Student: The target is flavodoxin from Alteribacter, with this sequence: MMRCGIIFVSMSGNTEDIADMIAAEVKNRDSSAVVEKHEMDEIEAGELSGFDVIFLGSYTWGDGDLPYEAEDFYEELEDVDLSGKAIGVFGSGDRDYPHFCSAVDMFAERAEKQGARTMLSNVKVELAPDTEEDEEQIRKLVKDCMKSLVTP
The starting binder is a 77-residue miniprotein: SEFLKERKKGLDPYKEKYGDFIDRFQEIEKLHDDYKSGKLPKSEFREKFKDFKKYVKEKQDEDKPGIQLILRFFINV

Predicted structure:
Amino acid sequence: MMRCGIIFVSMSGNTEDIADMIAAEVKNRDSSAVVEKHEMDEIEAGELSGFDVIFLGSYTWGDGDLPYEAEDFYEELEDVDLSGKAIGVFGSGDRDYPHFCSAVDMFAERAEKQGARTMLSNVKVELAPDTEEDEEQIRKLVKDCMKSLVTP
Amino acid sequence: SEFLKERKKGLDPYKEKYGDFIDRFQEIEKLHDDYKSGKLPKSEFREKFKDFKKYVKEKQDEDKPGIQLILRFFINV
Repeated sequence: MMRCGIIFVSMSGNTEDIADMIAAEVKNRDSSAVVEKHEMDEIEAGELSGFDVIFLGSYTWGDGDLPYEAEDFYEELEDVDLSGKAIGVFGSGDRDYPHFCSAVDMFAERAEKQGARTMLSNVKVELAPDTEEDEEQIRKLVKDCMKSLVTP
Repeated sequence: SEFLKERKKGLDPYKEKYGDFIDRFQEIEKLHDDYKSGKLPKSEFREKFKDFKKYVKEKQDEDKPGIQLILRFFINV
């Protein structure tokens, strides 16, 4: 039975909306999957070991920083071995900013450093995830993450 | 940052309706700076930020489009 963890932080609700769409798509692809959603500041990074597939979601603070509620989790990741884990990263942002969705890139880079199978299809959504393109990006991320579990 | 300073000039037309929210966000930005510089203990900032997020949620429940518009001046939404 596949265990999926969706760990996120959201201020405006846009990133949380992506998290909800991911959860629905995981269940759509595997109705027996156990899917858990956790606020990033309410879980320790060491708990990631309990999941087979992981989705990390964050918005970006100011013009390119991690938000406060993501900082401890991000730092803790440095001490977690993510070998054998499939990790998808997602977030919403605003293309008017010079550093669009920087938190997505930061989490993806750190997860890869810790041994995770990371995706080329990580999701960066402008504002709310309300277009068919946004939905297709989210479905593709879920598809890629779940496919990586099948490959030894 | 210079980008954020320039972007926040766009808040002027919204200060009549959203002034209290704008002031509250600028207050949390100041407290965050104080925390990062060591002037404010983490435990105190954590409680202030928790209260701030609750305030943001309450205001979004009242006026989501308006609050989301204002948030675009402070964070990569």
Structures and binding effects here are all computed from models, not measured, so each is a prediction.

Student: The first variant carries K42L and Q60R, both in helix 2. K42 forms a salt bridge with the target's D72, while Q60 hydrogen-bonds to the backbone of target M11 and rests against S12. Is the predicted effect of K42L plus Q60R on affinity positive, negative, or null?

Tutor: Null, by prediction, so the parent sequence stays as it is. L42 swaps the charge pair for contact with target Y68, and R60 keeps the M11 bond while adding one to the backbone of S12. Perhaps the gains offset the lost salt bridge.

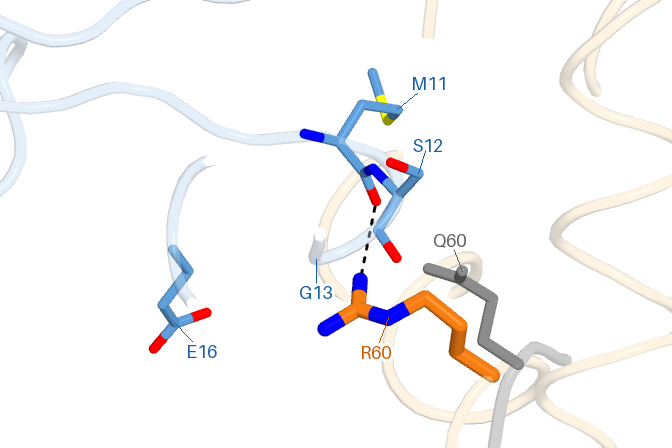
Q60R, old side chain gray and new one orange, near target residues M11, S12, G13 and E16 in blue. Only one of the repeated predictions is pictured each time, with dashes for its possible hydrogen bonds; some don't hold up in repeat predictions, and the text doesn't count them.

Student: Next, H32N in helix 1 with N76S in the C-terminal loop. H32 only grazes target W61, Y68 and E71. N76 pairs backbone to backbone with target T60, lies against T60, G93 and Y97, and its side chain bonds to the backbone of D94 and H99. How would binding shift if the binder took on both mutations?

Tutor: It would probably strengthen, so this variant becomes the parent sequence. Yet N32 merely grazes W61, and S76 keeps the T60 pairing and the D94 bond but loses G93 and H99. The contacts don't explain the predicted gain, and the two mutations aren't separated.

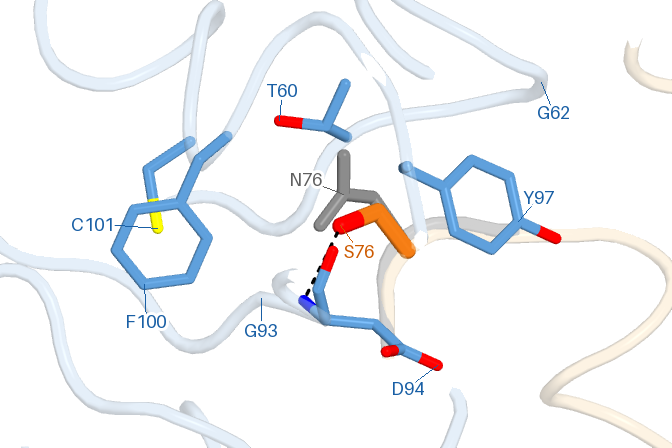
N76S near target residues T60, G62, G93, D94, Y97, F100 and C101.

Student: From that parent, S76T and V77I change neighbors in the loop. S76 has the contacts you just gave, and V77 touches target S12 and bonds to it through its own backbone. Choose one label for S76T plus V77I: beneficial, detrimental, or neutral.

Tutor: Detrimental, as predicted; the parent sequence is unchanged. Oddly, contacts mostly grow: T76 reaches G93 and its side chain bonds to the backbone of T60, though no longer to that of D94, while I77 adds N14, S92 and L127. Binder L71 does lose its contact with target M11. One possible reason is that the bulkier side chains fit less comfortably, but the contacts don't prove it.

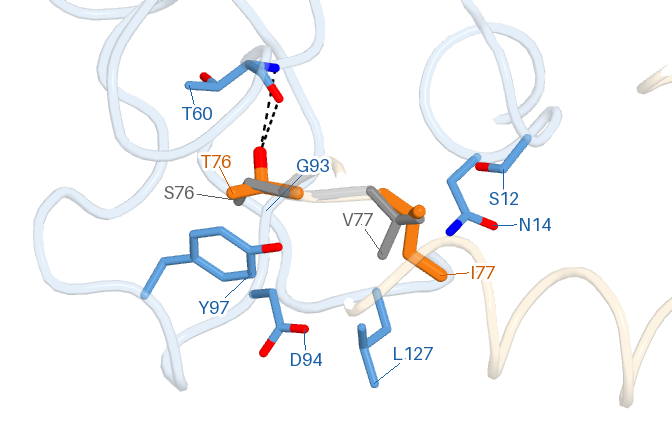
S76T and V77I near target residues S12, N14, T60, G93, D94, Y97 and L127.

Student: Now L4F in helix 1 and K53T in helix 2. L4 sits against target G62, D63 and Y97. K53 pairs its charge with target E69, touches M11 and bonds to the backbone of S10. After L4F and K53T, how well is this binder expected to bind?

Tutor: Probably less well than before, so the parent sequence stands. F4 keeps the same three neighbors, whereas T53 has only faint contact with M11 and E69. Threonine has no charge to offer E69, which is a likely part of the loss, though the two mutations came together.

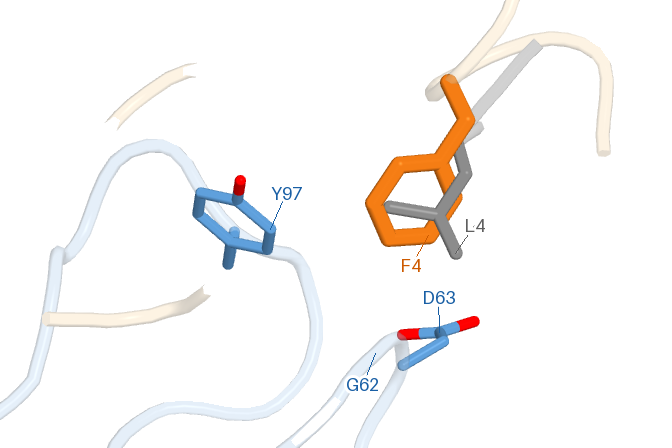
L4F near target residues G62, D63 and Y97.

Student: F3S and Y35H both fall in helix 1. F3 lies against target D63, D96, Y97 and P98, and Y35 against Y68. Would this pair likely compromise the binder's predicted hold on the target?

Tutor: Yes, likely compromising it, and the parent sequence is kept. S3 is too small to do more than skim D63 and P98. H35 still rests against Y68 and gains a hydrogen bond to E71, while binder K36 moves its salt bridge from E71 to D65. The contacts don't settle which mutation matters.

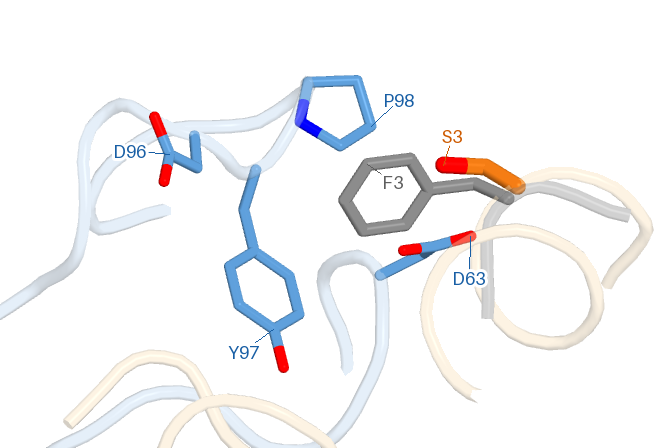
F3S near target residues D63, D96, Y97 and P98.

Student: What about I28F with K36Y, again in helix 1? I28 merely grazes target W61, and K36 forms a salt bridge with E71. Is the predicted effect of I28F plus K36Y on affinity positive, negative, or null?

Tutor: Negative, by prediction; the parent sequence remains. F28 now makes firm contact with W61, but binder F49 loses that same residue. Y36 touches E71 and hydrogen-bonds to it, but it carries no positive charge, so a weaker match to the acidic E71 may contribute.

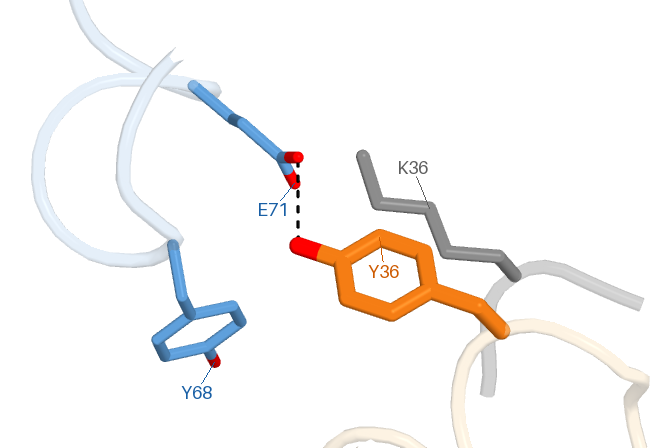
K36Y near target residues Y68 and E71.

Student: N32R returns to helix 1, and Q60L to helix 2. In the parent, N32 just grazes target W61, and Q60 bonds to the backbone of M11 and rests against S12. How would binding shift with N32R and Q60L together?

Tutor: It would probably strengthen, and this variant becomes the new parent sequence. R32 lies against W61 and forms salt bridges with target D65 and E71. L60 keeps S12 but gives up the M11 bond. A positive charge placed between two acids is the likelier source of the gain, though Q60L isn't tested alone.

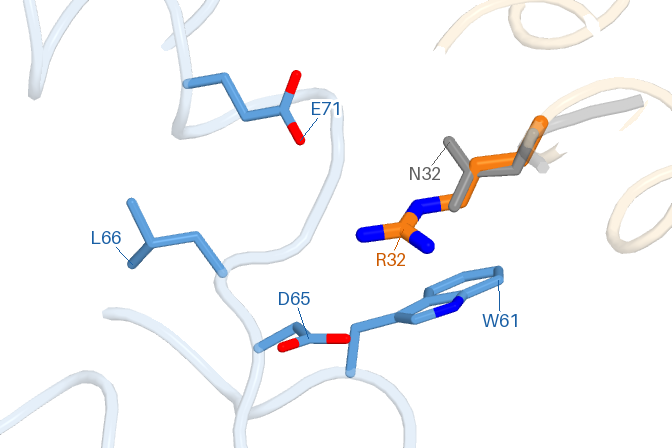
N32R near target residues W61, D65, L66 and E71.

Student: Q68K is in helix 3, and S76Q revisits the loop. Q68 bonds to the backbone of target S12. S76 pairs with T60, touches T60 and Y97, and bonds to the backbone of D94. Choose one label for Q68K plus S76Q: beneficial, detrimental, or neutral.

Tutor: Beneficial, as predicted, so both mutations enter the parent sequence. K68 rests against S12 and hydrogen-bonds to N14. Q76 keeps the T60 pairing, adds contact with G93 and D94, and bonds to the backbone of D94, H99 and C101. The longer polar side chain probably helps by reaching more backbone, but K68 could share the credit. Binder R32 drops E71 and keeps D65.

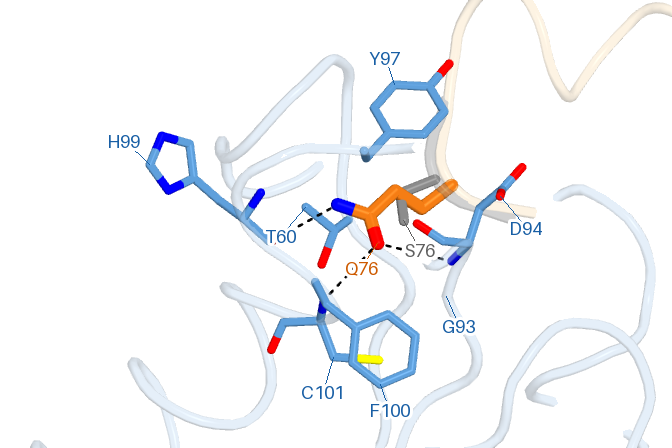
S76Q near target residues T60, G93, D94, Y97, H99, F100 and C101.

Student: With that parent, consider R32P in helix 1 and I75L in the loop. R32 touches target W61 and pairs with D65. I75 nestles among M11, Y59 and W61, and its backbone bonds to Y97. After R32P and I75L, how well is this binder expected to bind?

Tutor: Probably far less well than before; the parent sequence stays. L75 retains every listed contact of I75. P32 touches only Y68 and loses the salt bridge, and binder K36 loses its own with E71. Since proline tends to disrupt helices, R32P is the more likely culprit, but that is an inference.

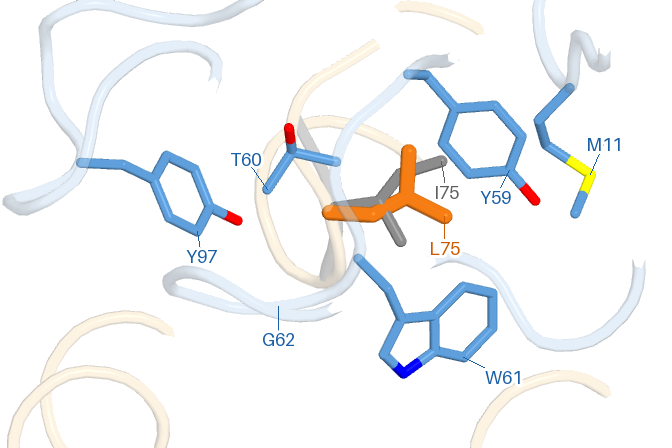
I75L near target residues M11, Y59, T60, W61, G62 and Y97.

Student: R32W tries an aromatic in the same place, alongside F74E in helix 3. R32's contacts are as before. F74 pairs backbone to backbone with target G62, and its backbone also bonds to Y97. Would these two likely compromise the predicted hold?

Tutor: Yes, likely compromising it, so the parent sequence is retained. W32 covers W61, P67 and Y68 but cannot pair with D65. E74 keeps the Y97 bond and loses the one to G62. Losing a positive charge beside an acid is a plausible cause, with F74E possibly adding to it.

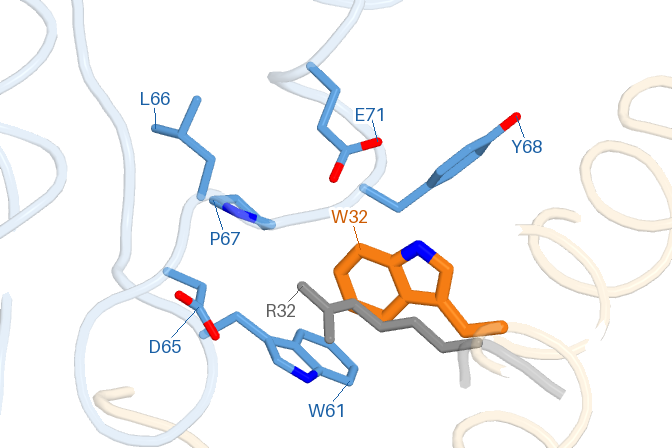
R32W near target residues W61, D65, L66, P67, Y68 and E71.

Student: Then I75M and Q76H, side by side in the loop. I75 touches target M11, Y59 and W61; Q76 has the broad set of contacts it gained earlier. Is the predicted effect of I75M plus Q76H on affinity positive, negative, or null?

Tutor: Strongly negative, by prediction, and the parent sequence holds. M75 loses W61. H76 keeps the T60 pairing and gains F100, but its side chain bonds only to the backbone of C101, no longer to D94 or H99. Those lost polar contacts may matter, though I75M can't be excluded.

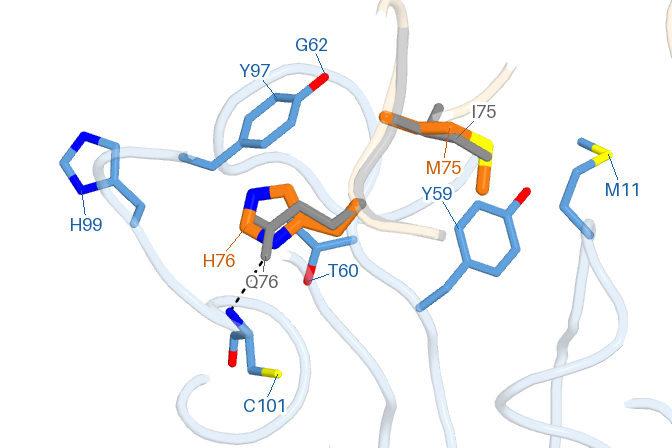
Q76H and I75M near target residues M11, Y59, T60, G62, Y97, H99 and C101.

Student: R32V pairs helix 1 with F49M in helix 2. R32 touches target W61 and pairs with D65, while F49 lies against W61, Y68 and E69. How would binding shift if the binder took on both?

Tutor: It would likely weaken, leaving the parent sequence in place. V32 loses contact with the target altogether, and M49 holds on to Y68 alone. Valine is short and uncharged, so the loss of the D65 pair probably contributes, as may the lost aromatic ring at 49.

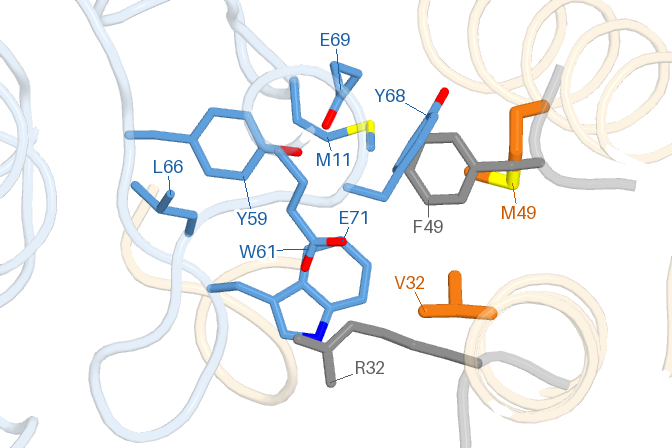
F49M and R32V near target residues M11, Y59, W61, L66, Y68, E69 and E71.

Student: K42M and F74L return to helices 2 and 3. K42 pairs with target D72, and F74 has its backbone bonds to G62 and Y97. Choose one label for K42M plus F74L: beneficial, detrimental, or neutral.

Tutor: Detrimental, as predicted; the parent sequence is unchanged. M42 only skims Y68 and D72. L74 keeps Y97 but loses G62, as E74 did. K42L also gave up the D72 pair, with no predicted net change, so the F74 mutation may weigh more here, but the contacts can't confirm it.

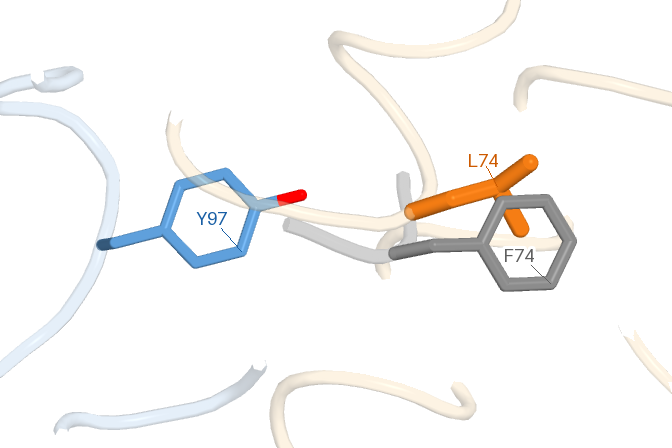
F74L near target residue Y97.

Student: K36N in helix 1 joins Q76Y in the loop. K36 forms its salt bridge with target E71, and Q76 spans T60, G93, D94 and Y97, with side-chain bonds to the backbone of D94, H99 and C101. After K36N and Q76Y, how well is this binder expected to bind?

Tutor: Probably far less well than before, so the parent sequence remains. N36 makes no lasting contact. Y76 shifts toward S12, S92 and G93, losing Y97 and the bonds to H99 and C101. A bulky aromatic ring seems a poor substitute for glutamine here, and the lost charge at 36 may add to the damage.

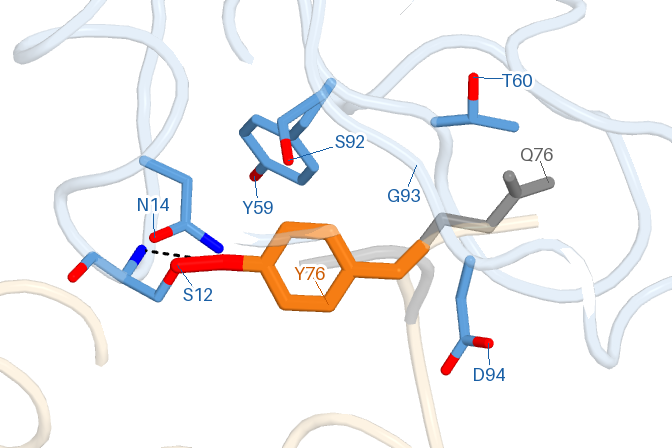
Q76Y near target residues S12, N14, Y59, T60, S92, G93 and D94.

Student: F25I and F49Q alter two aromatics, in helices 1 and 2. F25 rests against target W61, and F49 against W61, Y68 and E69. Would they likely compromise the predicted hold?

Tutor: Yes, likely compromising it; the parent sequence is kept. I25 falls out of contact, and Q49 keeps Y68 and hydrogen-bonds to E69 but leaves W61. Less aromatic and greasy surface against W61 is the probable reason, shared between the two mutations.

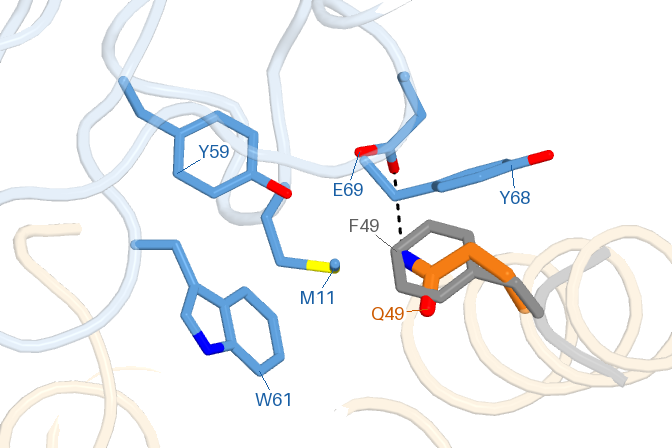
F49Q near target residues M11, Y59, W61, Y68 and E69.

Student: Finally, F3M and L4S near the start of helix 1. F3 touches target D63, D96, Y97 and P98, and L4 touches G62 and Y97. Is the predicted effect of F3M plus L4S on affinity positive, negative, or null?

Tutor: Null, by prediction, so the parent sequence doesn't change. That is surprising: M3 and S4 both lose the target, and binder R7 loses its salt bridges with D94 and D96. New salt bridges from R32 to D63 and K36 to D65 may compensate.

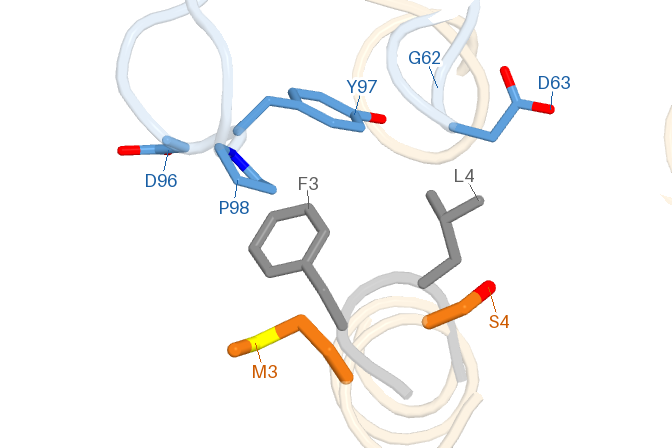
F3M and L4S near target residues G62, D63, D96, Y97 and P98.

Student: So which design comes out best?

Tutor: The parent sequence from the Q68K and S76Q variant. It differs from the start by H32R, Q60L, Q68K and N76Q, and is predicted to bind far better: SEFLKERKKGLDPYKEKYGDFIDRFQEIEKLRDDYKSGKLPKSEFREKFKDFKKYVKEKLDEDKPGIKLILRFFIQV

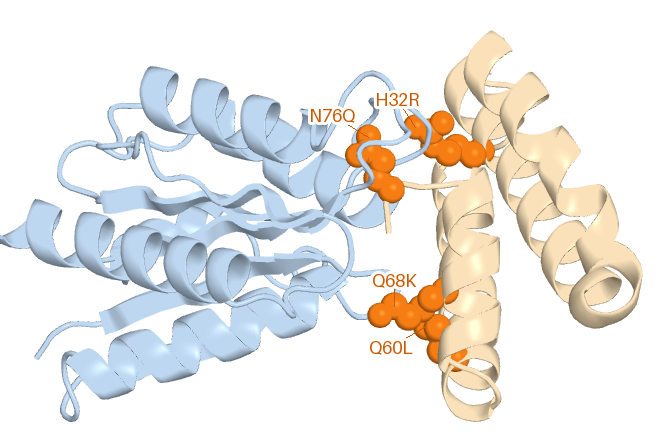
The whole final complex, target pale blue and binder pale orange, with side chains that differ from the start as orange spheres.

Student: What does this target want from a binder?

Tutor: The predictions favor positive charge facing its acidic patches. At 32, arginine serves D65, and proline, tryptophan and valine all fare worse in their pairs. Lysine looks preferable at 36, facing E71, and at 53, facing E69. Position 42 seems more tolerant.

Around W61 and Y68, keep phenylalanine at 49, and probably at 25. In the loop, position 76 favors glutamine, a flexible polar side chain that reaches the backbone of D94, H99 and C101; avoid threonine, histidine and tyrosine there. Keep I75 and V77 beside it, and F74 in helix 3, though their replacements were never tested alone. Leucine at 60 and lysine at 68 came in with winning pairs, so their own shares are unknown.

The tip of helix 1 is less clear: F3S and L4F each sat in a weaker pair, yet F3M with L4S changed little. Above all, a count of contacts is not a verdict, since some variants gained contacts and were still predicted to bind less well.